A lone phenylalanine is the only aromatic residue in a surface site on the putative esterase AF_2264, where helices and strands present many glutamates and lysines. The binder directed at this site is a nanobody (VHH).

Target sequence: MEKDLKRFFKRDRFAEFLGIELLEAGEGYAKSRMQISKEHLNGIGTVHGGAIFTLADFTFAVASNSHGKVTVAINADISFMNAAKEGALIAEAREISRNHKLGTYTVEIKNDNGKLVAIFQGLAYIKKKEIECSK

Starting nanobody: QVQLVESGGGLVQAGGSLRLSCAASGFDFEDRNFYWYRQAPGKEREWVAAIYYVGGRTEYADSVKGRFTISRDNAKNTVYLQMNSLKPEDTAVYYCYVYVRGDYWGQGTQVTVSA

A model of the two together, with the target as the first chain:
């Protein structure tokens, strides 16, 4: 399953553009990393909230799809707790609750010192269709 | 087991060049991003360069952009850092880094740039 998830999410061109690396995935969990570069910065020199959101959203998508059914986001919230300027950001998504239709997830985004940069909450809708991984 | 072994460090005069190598073993090399970091005495370890497995994309810290080039040879399971136009402030221990179900660092290779 982890290899299949990595292959499936390799097709995410926007995550690739931001340099997001999927580190671990499976059983309602995902971990991703983004190396901060100048292309991620806003006009005041901190990591753009949109980049942080994309990292969180990607990691949420992997976690929510980790059970093998096509799963899509229907709500997402992010709170920015601390600015980031350099280093790497680590996102960890954890499944809070799941039933046959809905899944809820929390994603914590931290810098490489373990300081909380943002927290993300996602609600996902579980479709009946299975995830199909092409080679 | 995961291993990273750096080599190619040494003493060089300002303006000179060095090529660092990171030989990797114990995991599927082609599916991983690789990073070079460096740590000068008394300073925090800082990121230098990254190479991504998707599309072969590279990124650099502003302090080295235009002077350093990261590359990879999938056939040799080796990552390189070509360092040109070296400055005394580039003096540091250089580390190769990969994530494979955990953080893995090489032992580091010393680069010393004399004025």
């Amino acid at each position: 399953m982890e290899k299949d998830l990595k292959r499936f999410f390799k097709r995410d061109r926007f995550a690739e553009f931001l340099g997001i690396e999927l580190l671990e995935a499976g059983e309602g969990y995902a971990k991703s990393r983004m190396q901060i570069s100048k292309e991620h910065l806003n006009g005041i020199g901190t990591v753009h909230g949109g980049a942080i959101f994309t990292l969180a959203d990607f990691t949420f998508a992997v976690a929510s799809n980790s059970h093998g059914k096509v799963t899509v986001a229907i709500n997402a919230d992010i709170s920015f707790m601390n600015a980031a300027k350099e280093g790497a950001l680590i996102a960890e998504a954890r499944e809070i609750s799941r039933n046959h239709k809905l899944g809820t997830y929390t994603v914590e985004i931290k810098n490489d010192n373990g300081k909380l940069v943002a927290i993300f909450q996602g609600l996902a809708y579980i479709k009946k269709k299975e995830i199909e991984c092409s080679k | 087991q995961v291993q990273l072994v750096e080599s190619g460090g040494g003493l060089v005069q300002a303006g000179g060049s060095l090529r660092l190598s990171c030989a990797a073993s114990g995991f599927d090399f082609e599916d991983r991003n690789f990073y070079w970091y460096r740590q000068a005495p008394g300073k925090e370890r800082e990121w230098v360069a990254a190479i991504y497995y998707v599309g072969g994309r590279t990124e650099y810290a502003d302090s080295v952009k235009g002077r350093f080039t990261i590359s990879r040879d999938n056939a040799k399971n080796t990552v390189y850092l070509q360092m040109n136009s070296l400055k005394p402030e580039d003096t540091a221990v250089y580390y190769c880094y990969v994530y494979v179900r955990g953080d893995y660092w090489g032992q580091g290779t010393q680069v010393t740039v004399s004025a």

All structures and binding effects described here are computed, and none is measured. Residues are numbered sequentially along each chain, not by an antibody scheme. Each variant is made from the current lead, initially the starting nanobody.

## Variant 1: Y35W

For binding to the target, Y35W is predicted to be harmful. In CDR1, Tyr35 hydrogen-bonds to the target's strand residues Glu21 and Arg33 and rests against Arg33 and Gln35. The variant has no reliable pose, but tryptophan lacks the hydroxyl and may be too bulky here.

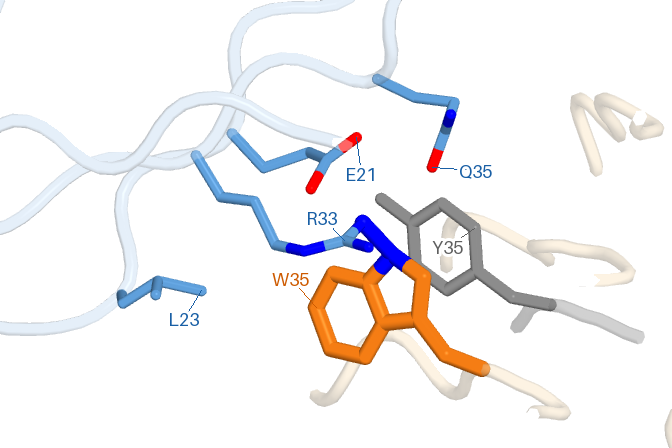
Y35W beside target Glu21, Leu23, Arg33 and Gln35, with the old side chain gray, the new one orange and target residues blue. Here and below, any dashes link polar atoms that lie close in one sampled model; the text counts only contacts that most of the models share.

## Variant 2: Y35I and Y53S

Against the current lead, the Y35I and Y53S variant loses on predicted affinity. Isoleucine cannot supply the hydrogen bonds of Tyr35, and serine lacks the ring that Tyr53 in CDR2 lays against target Lys10. The new arrangement is uncertain, and either loss could matter.

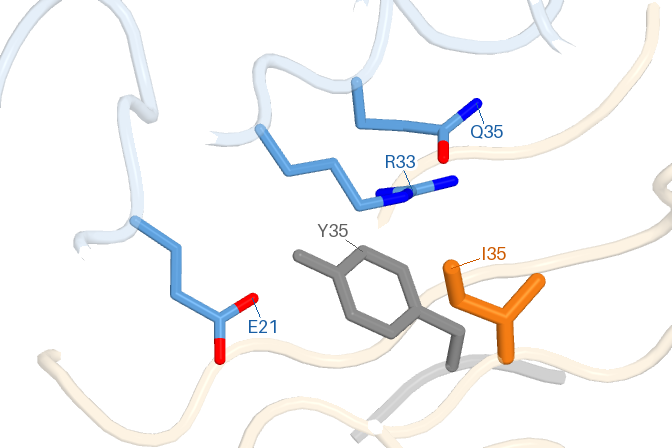
Y35I with target Glu21, Arg33 and Gln35.

## Variant 3: V54Y and R57F

For the binder carrying V54Y and R57F, modelled association is disfavored relative to the current lead. In CDR2, Val54 sits against the target's helical Lys10 and Glu16, while Arg57 hydrogen-bonds to the backbone of target Glu16 and Phe17. No dependable pose emerges, though phenylalanine cannot donate those bonds and tyrosine may crowd the surface.

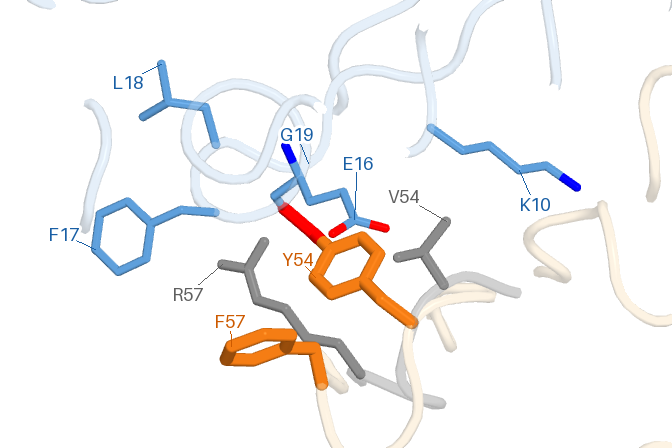
V54Y and R57F with target Lys10 and Glu16 through Gly19.

## Variant 4: R57F and Y99N

Together, R57F and Y99N are expected to harm binding. Besides losing Arg57, the binder gives up the CDR3 tyrosine that lies over target Leu23 and Glu24 and hydrogen-bonds to Glu24. Asparagine is probably too short to do both, but its placement is unresolved.

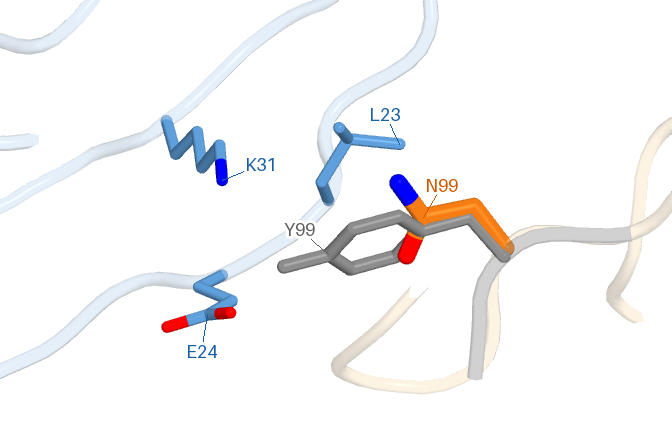
Y99N, overlaid on the earlier design's pose, with target Leu23, Glu24 and Lys31.

## Variant 5: R57M

The R57M variant loses to the current lead on computed affinity. Methionine keeps much of arginine's length but has neither its charge nor its hydrogen-bond donors. Although the pose is uncertain, this single edit suggests that the bonds from Arg57 to the target backbone matter.

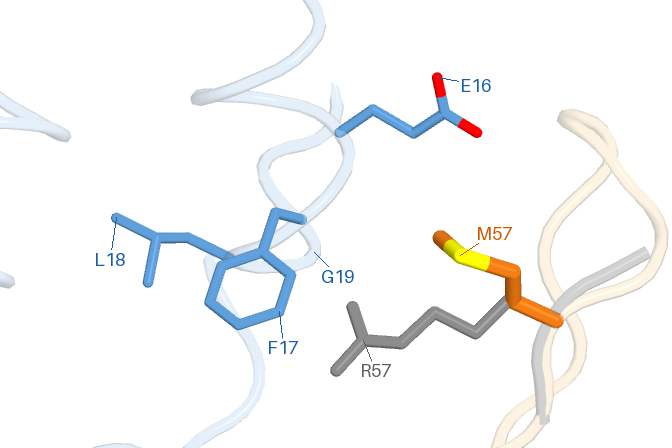
R57M, overlaid on the earlier design's pose, with target Glu16 through Gly19.

## Variant 6: R57K and E59H

With R57K and E59H, predicted association is less favorable than for the current lead. Lysine preserves the charge of Arg57 but not its branched set of donors, while Glu59 in CDR2 only grazes target Ser37. Charge alone may be insufficient at 57, but the paired edit and an unsettled pose leave this open.

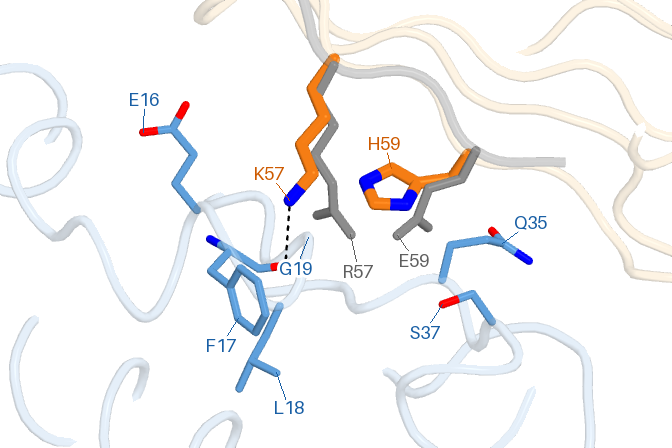
R57K and E59H with target Glu16 through Gly19, Gln35 and Ser37.

## Variant 7: Y35K and Y97W

The combination of Y35K and Y97W is modelled as harmful to binding. Lysine replaces a hydrogen-bonding ring with a positive charge near target Arg33, and tryptophan enlarges a CDR3 residue that only brushes the same arginine. Repulsion or crowding is plausible, with no trustworthy pose to confirm either.

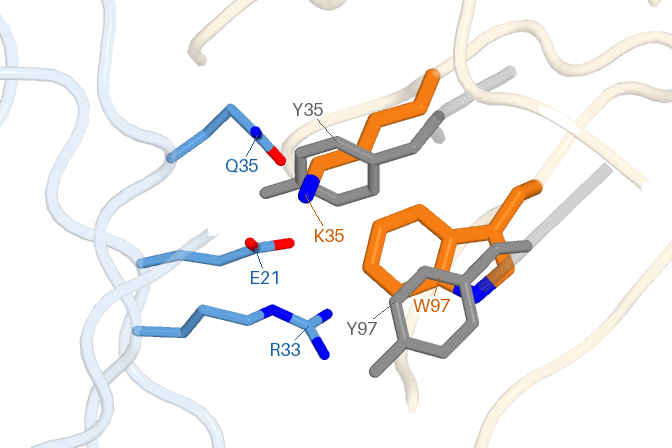
Y35K and Y97W with target Glu21, Arg33 and Gln35.

## Variant 8: G55K

Against the current lead, the G55K variant loses on predicted affinity. Gly55 in CDR2 makes only marginal contact with target Glu16. Lysine might seem to complement that acid, but it cannot be placed reliably, and the contacts do not explain the loss.

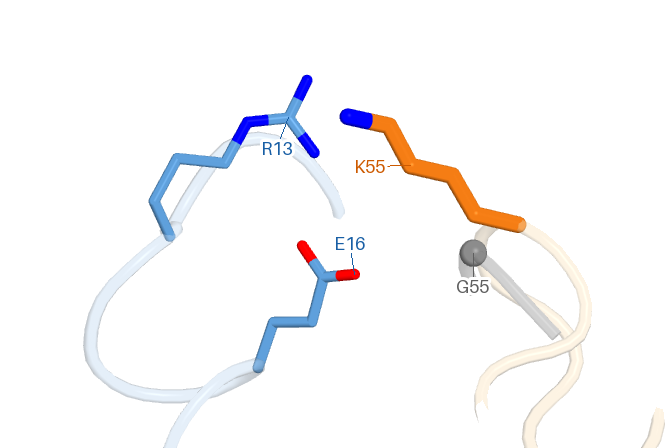
G55K with target Arg13 and Glu16.

## Variant 9: N33K and Y99R

For the binder carrying N33K and Y99R, computed association is disfavored relative to the current lead. Asn33 in CDR1 touches and hydrogen-bonds to target Glu21, much as Tyr99 does with target Glu24. The new contacts are unknown, but long cations may fit poorly despite the nearby acids.

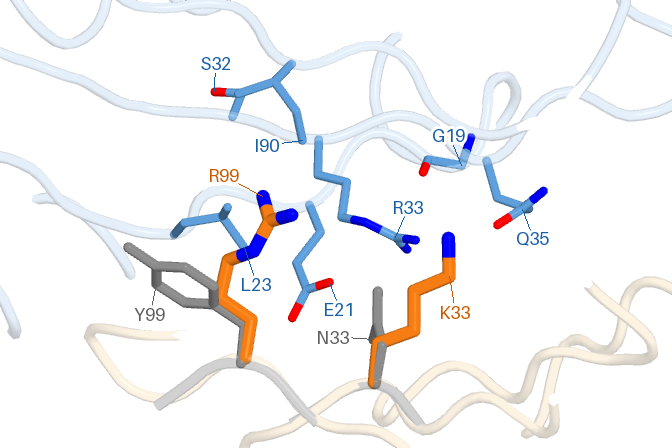
Y99R and N33K, overlaid on the earlier design's pose, with target residues including Glu21, Leu23 and Arg33.

## Variant 10: Y35N and R57H

The edits Y35N and R57H are predicted to impair binding. Both new side chains can form hydrogen bonds, but both are shorter. They may fail to reach target Glu21, Arg33 and the helix backbone, although no clear pose is available.

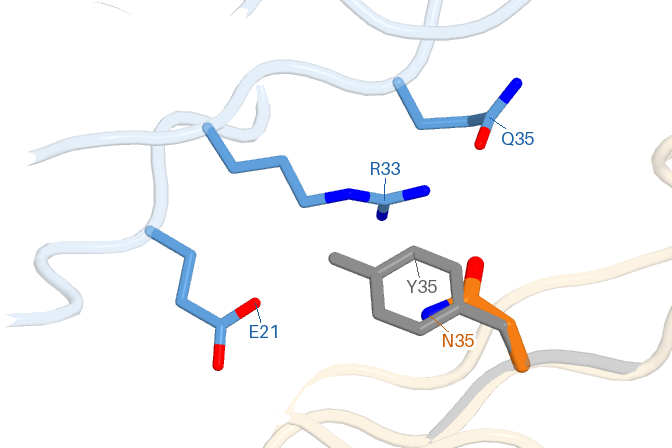
Y35N, overlaid on the earlier design's pose, with target Glu21, Arg33 and Gln35.

## Variant 11: R57Y and E59D

The R57Y and E59D variant trails the current lead on modelled affinity. Tyrosine removes the guanidinium suited to the backbone of target Glu16 and Phe17, and aspartate shortens the reach toward target Ser37. The resulting geometry is undetermined, and the starting nanobody remains the current lead.

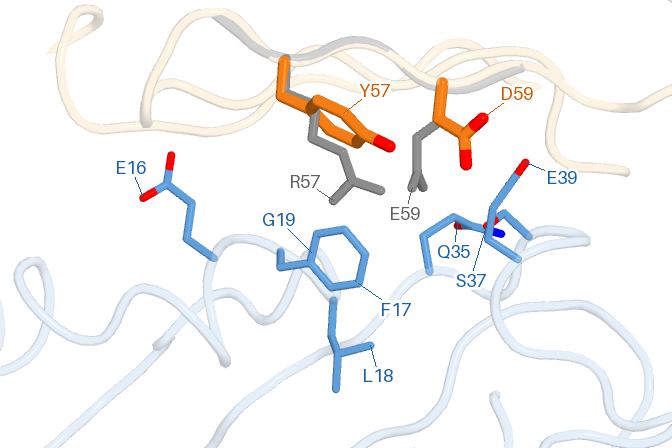
R57Y and E59D, overlaid on the earlier design's pose, with target residues including Glu16, Phe17 and Ser37.

## Variant 12: N33S and V54I

For the binder carrying N33S and V54I, predicted association is favored over the current lead. Ser33 stays against target Glu21 and hydrogen-bonds to it through its own backbone. Ile54 retains the contacts with target Lys10 and Glu16, where its extra carbon may fill space better.

Elsewhere, binder Tyr53 and Arg57 gain packing against target Glu21 and Glu16, respectively, and framework Lys65 gains a salt bridge to target Glu39. Neither edit can be credited alone, and both are carried forward.

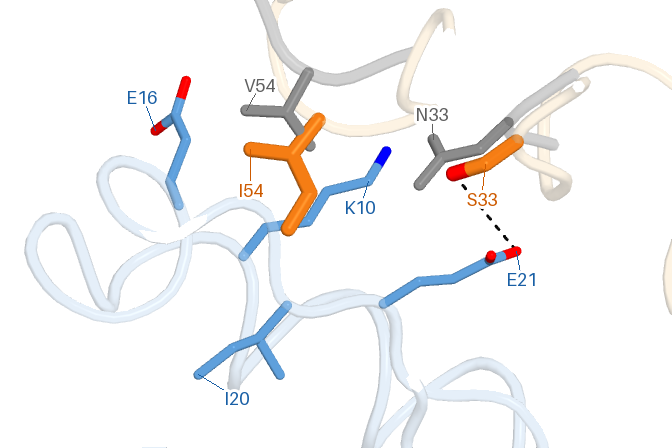
V54I and N33S with target Lys10, Glu16, Ile20 and Glu21.

## Variant 13: G55R

For binding to the target, G55R is predicted to be highly beneficial. Where glycine hardly reaches target Glu16, arginine forms a salt bridge with it, lies against target Arg13 and Glu16, and hydrogen-bonds to the backbone of target Lys10. These gains appear to outweigh the like charge of Arg13, and the edit is kept.

The earlier loss with lysine suggests that positive charge alone is not enough, although that variant also differs at positions 33 and 54.

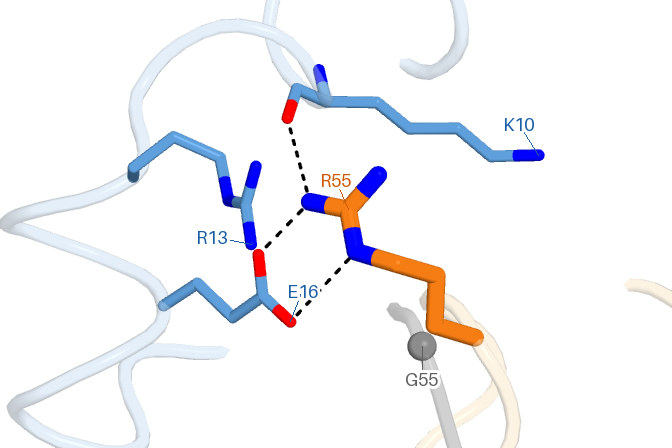
G55R with target Lys10, Arg13 and Glu16.

## Variant 14: Y99S

Against the current lead, the Y99S variant loses heavily on computed affinity. Tyr99 now covers target Leu23, Glu24 and Lys31 and hydrogen-bonds to the latter two. The variant yields no credible pose, and serine probably holds its hydroxyl too far away while offering little surface for packing.

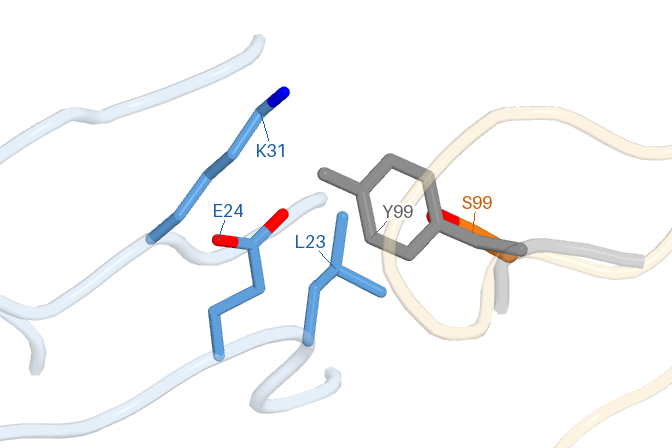
Y99S with target Leu23, Glu24 and Lys31.

## Variant 15: R55N

With R55N, modelled association is strongly disfavored relative to the current lead. Asn55 hydrogen-bonds to target Glu16 but loses the salt bridge, the packing against target Arg13 and Glu16, and the bond to the target Lys10 backbone. In this setting, the new bond apparently cannot compensate.

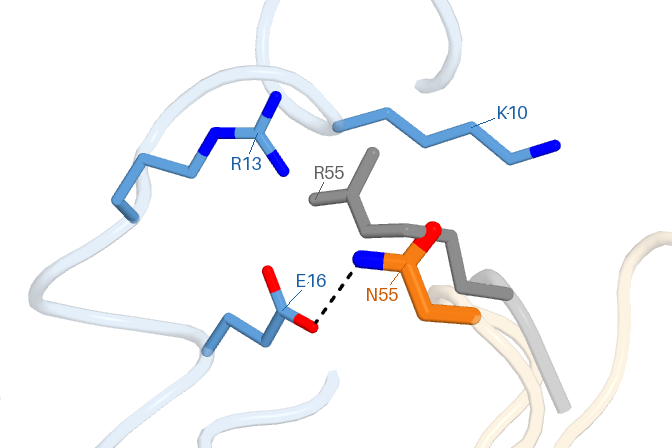
R55N with target Lys10, Arg13 and Glu16.

## Variant 16: Y99F

Y99F is expected to be very harmful to binding. Phenylalanine preserves the packing over target Leu23, Glu24 and Lys31 but loses the hydrogen bonds to Glu24 and Lys31. Taken with Y99S, this suggests that the position needs a hydroxyl held at the far end of a ring.

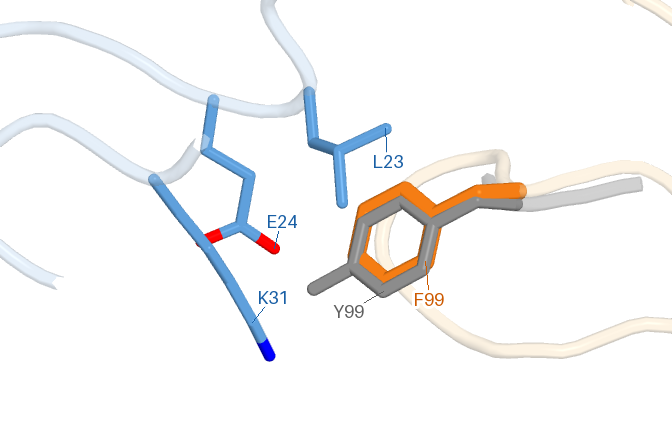
Y99F with target Leu23, Glu24 and Lys31.

## Variant 17: I54Q

Against the current lead, the I54Q variant wins on predicted affinity. Glutamine still rests against target Lys10 and Glu16, and its amide adds a hydrogen bond to the backbone of target Ile20, a likely source of the gain.

Binder Asp31, Tyr53 and Glu59 also gain hydrogen bonds to target Lys6, Leu22 and Ser37, respectively. In exchange, Asp31 loses a salt bridge to target Lys3, and Ser33 loses a hydrogen bond to target Glu21. The edit is carried forward.

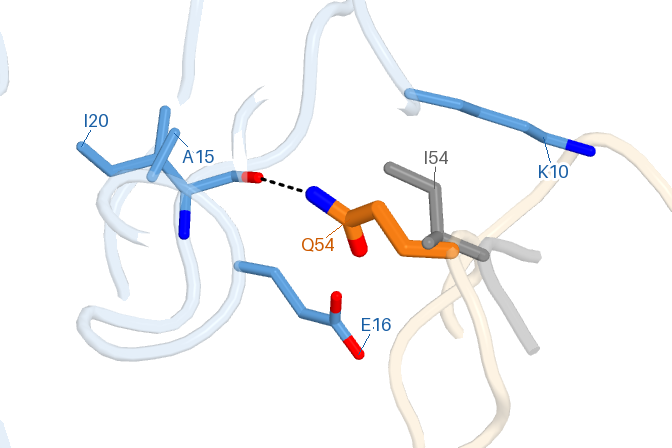
I54Q with target Lys10, Ala15, Glu16 and Ile20.

## Variant 18: R55S

For the binder carrying R55S, predicted association is on par with the current lead. Serine gives up arginine's salt bridge and packing but hydrogen-bonds to target Glu16 through both side chain and backbone. The backbones of binder Gly56 and Arg57 also gain bonds to Glu16, while binder Tyr53 loses its bond to target Leu22 and binder Tyr97 its packing against target Arg33.

This network around Glu16 may provide the compensation that asparagine lacks, though the two variants also differ at position 54. The current lead keeps Arg55.

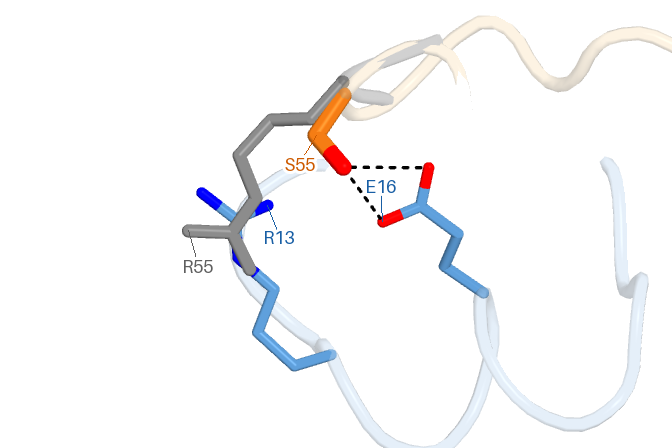
R55S with target Arg13 and Glu16.

## Final design and target preferences

The best design carries N33S, V54Q and G55R. It is predicted to bind far better than the starting nanobody, and its interface is modelled with confidence.

Final sequence: QVQLVESGGGLVQAGGSLRLSCAASGFDFEDRSFYWYRQAPGKEREWVAAIYYQRGRTEYADSVKGRFTISRDNAKNTVYLQMNSLKPEDTAVYYCYVYVRGDYWGQGTQVTVSA

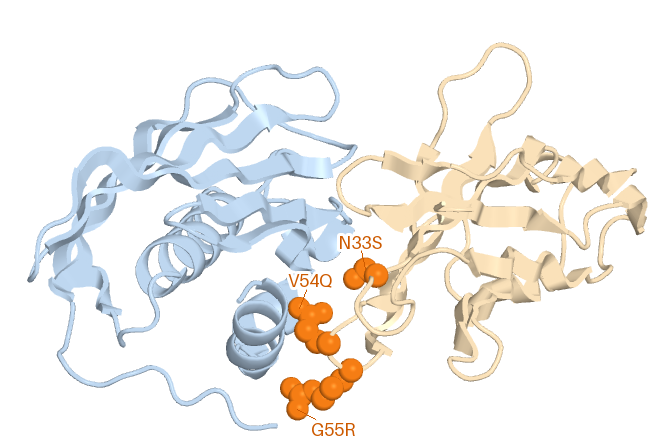
The final complex, with the target pale blue, the binder pale orange and side chains that differ from the start as orange spheres.

Along the target's helical face, the predictions favor a CDR2 that combines packing with hydrogen bonds. Glutamine does best of the residues tried at 54, where it reaches the target backbone, and every variant that replaces Arg57 fares worse. Position 55 benefits from engaging target Glu16 extensively, either through arginine or, alongside Gln54, through serine and the neighboring backbone. Lysine and asparagine are disfavored there in the settings tried.

Along the strands, the predictions favor tyrosine at binder positions 35 and 99, where a ring and a hydroxyl can meet both the nonpolar stems and the charged ends of target side chains. A small polar residue at 33 appears to suit target Glu21. The changes to avoid are replacing either tyrosine or Arg57, even with a close relative such as phenylalanine at 99, and adding positive charge merely because a glutamate is nearby.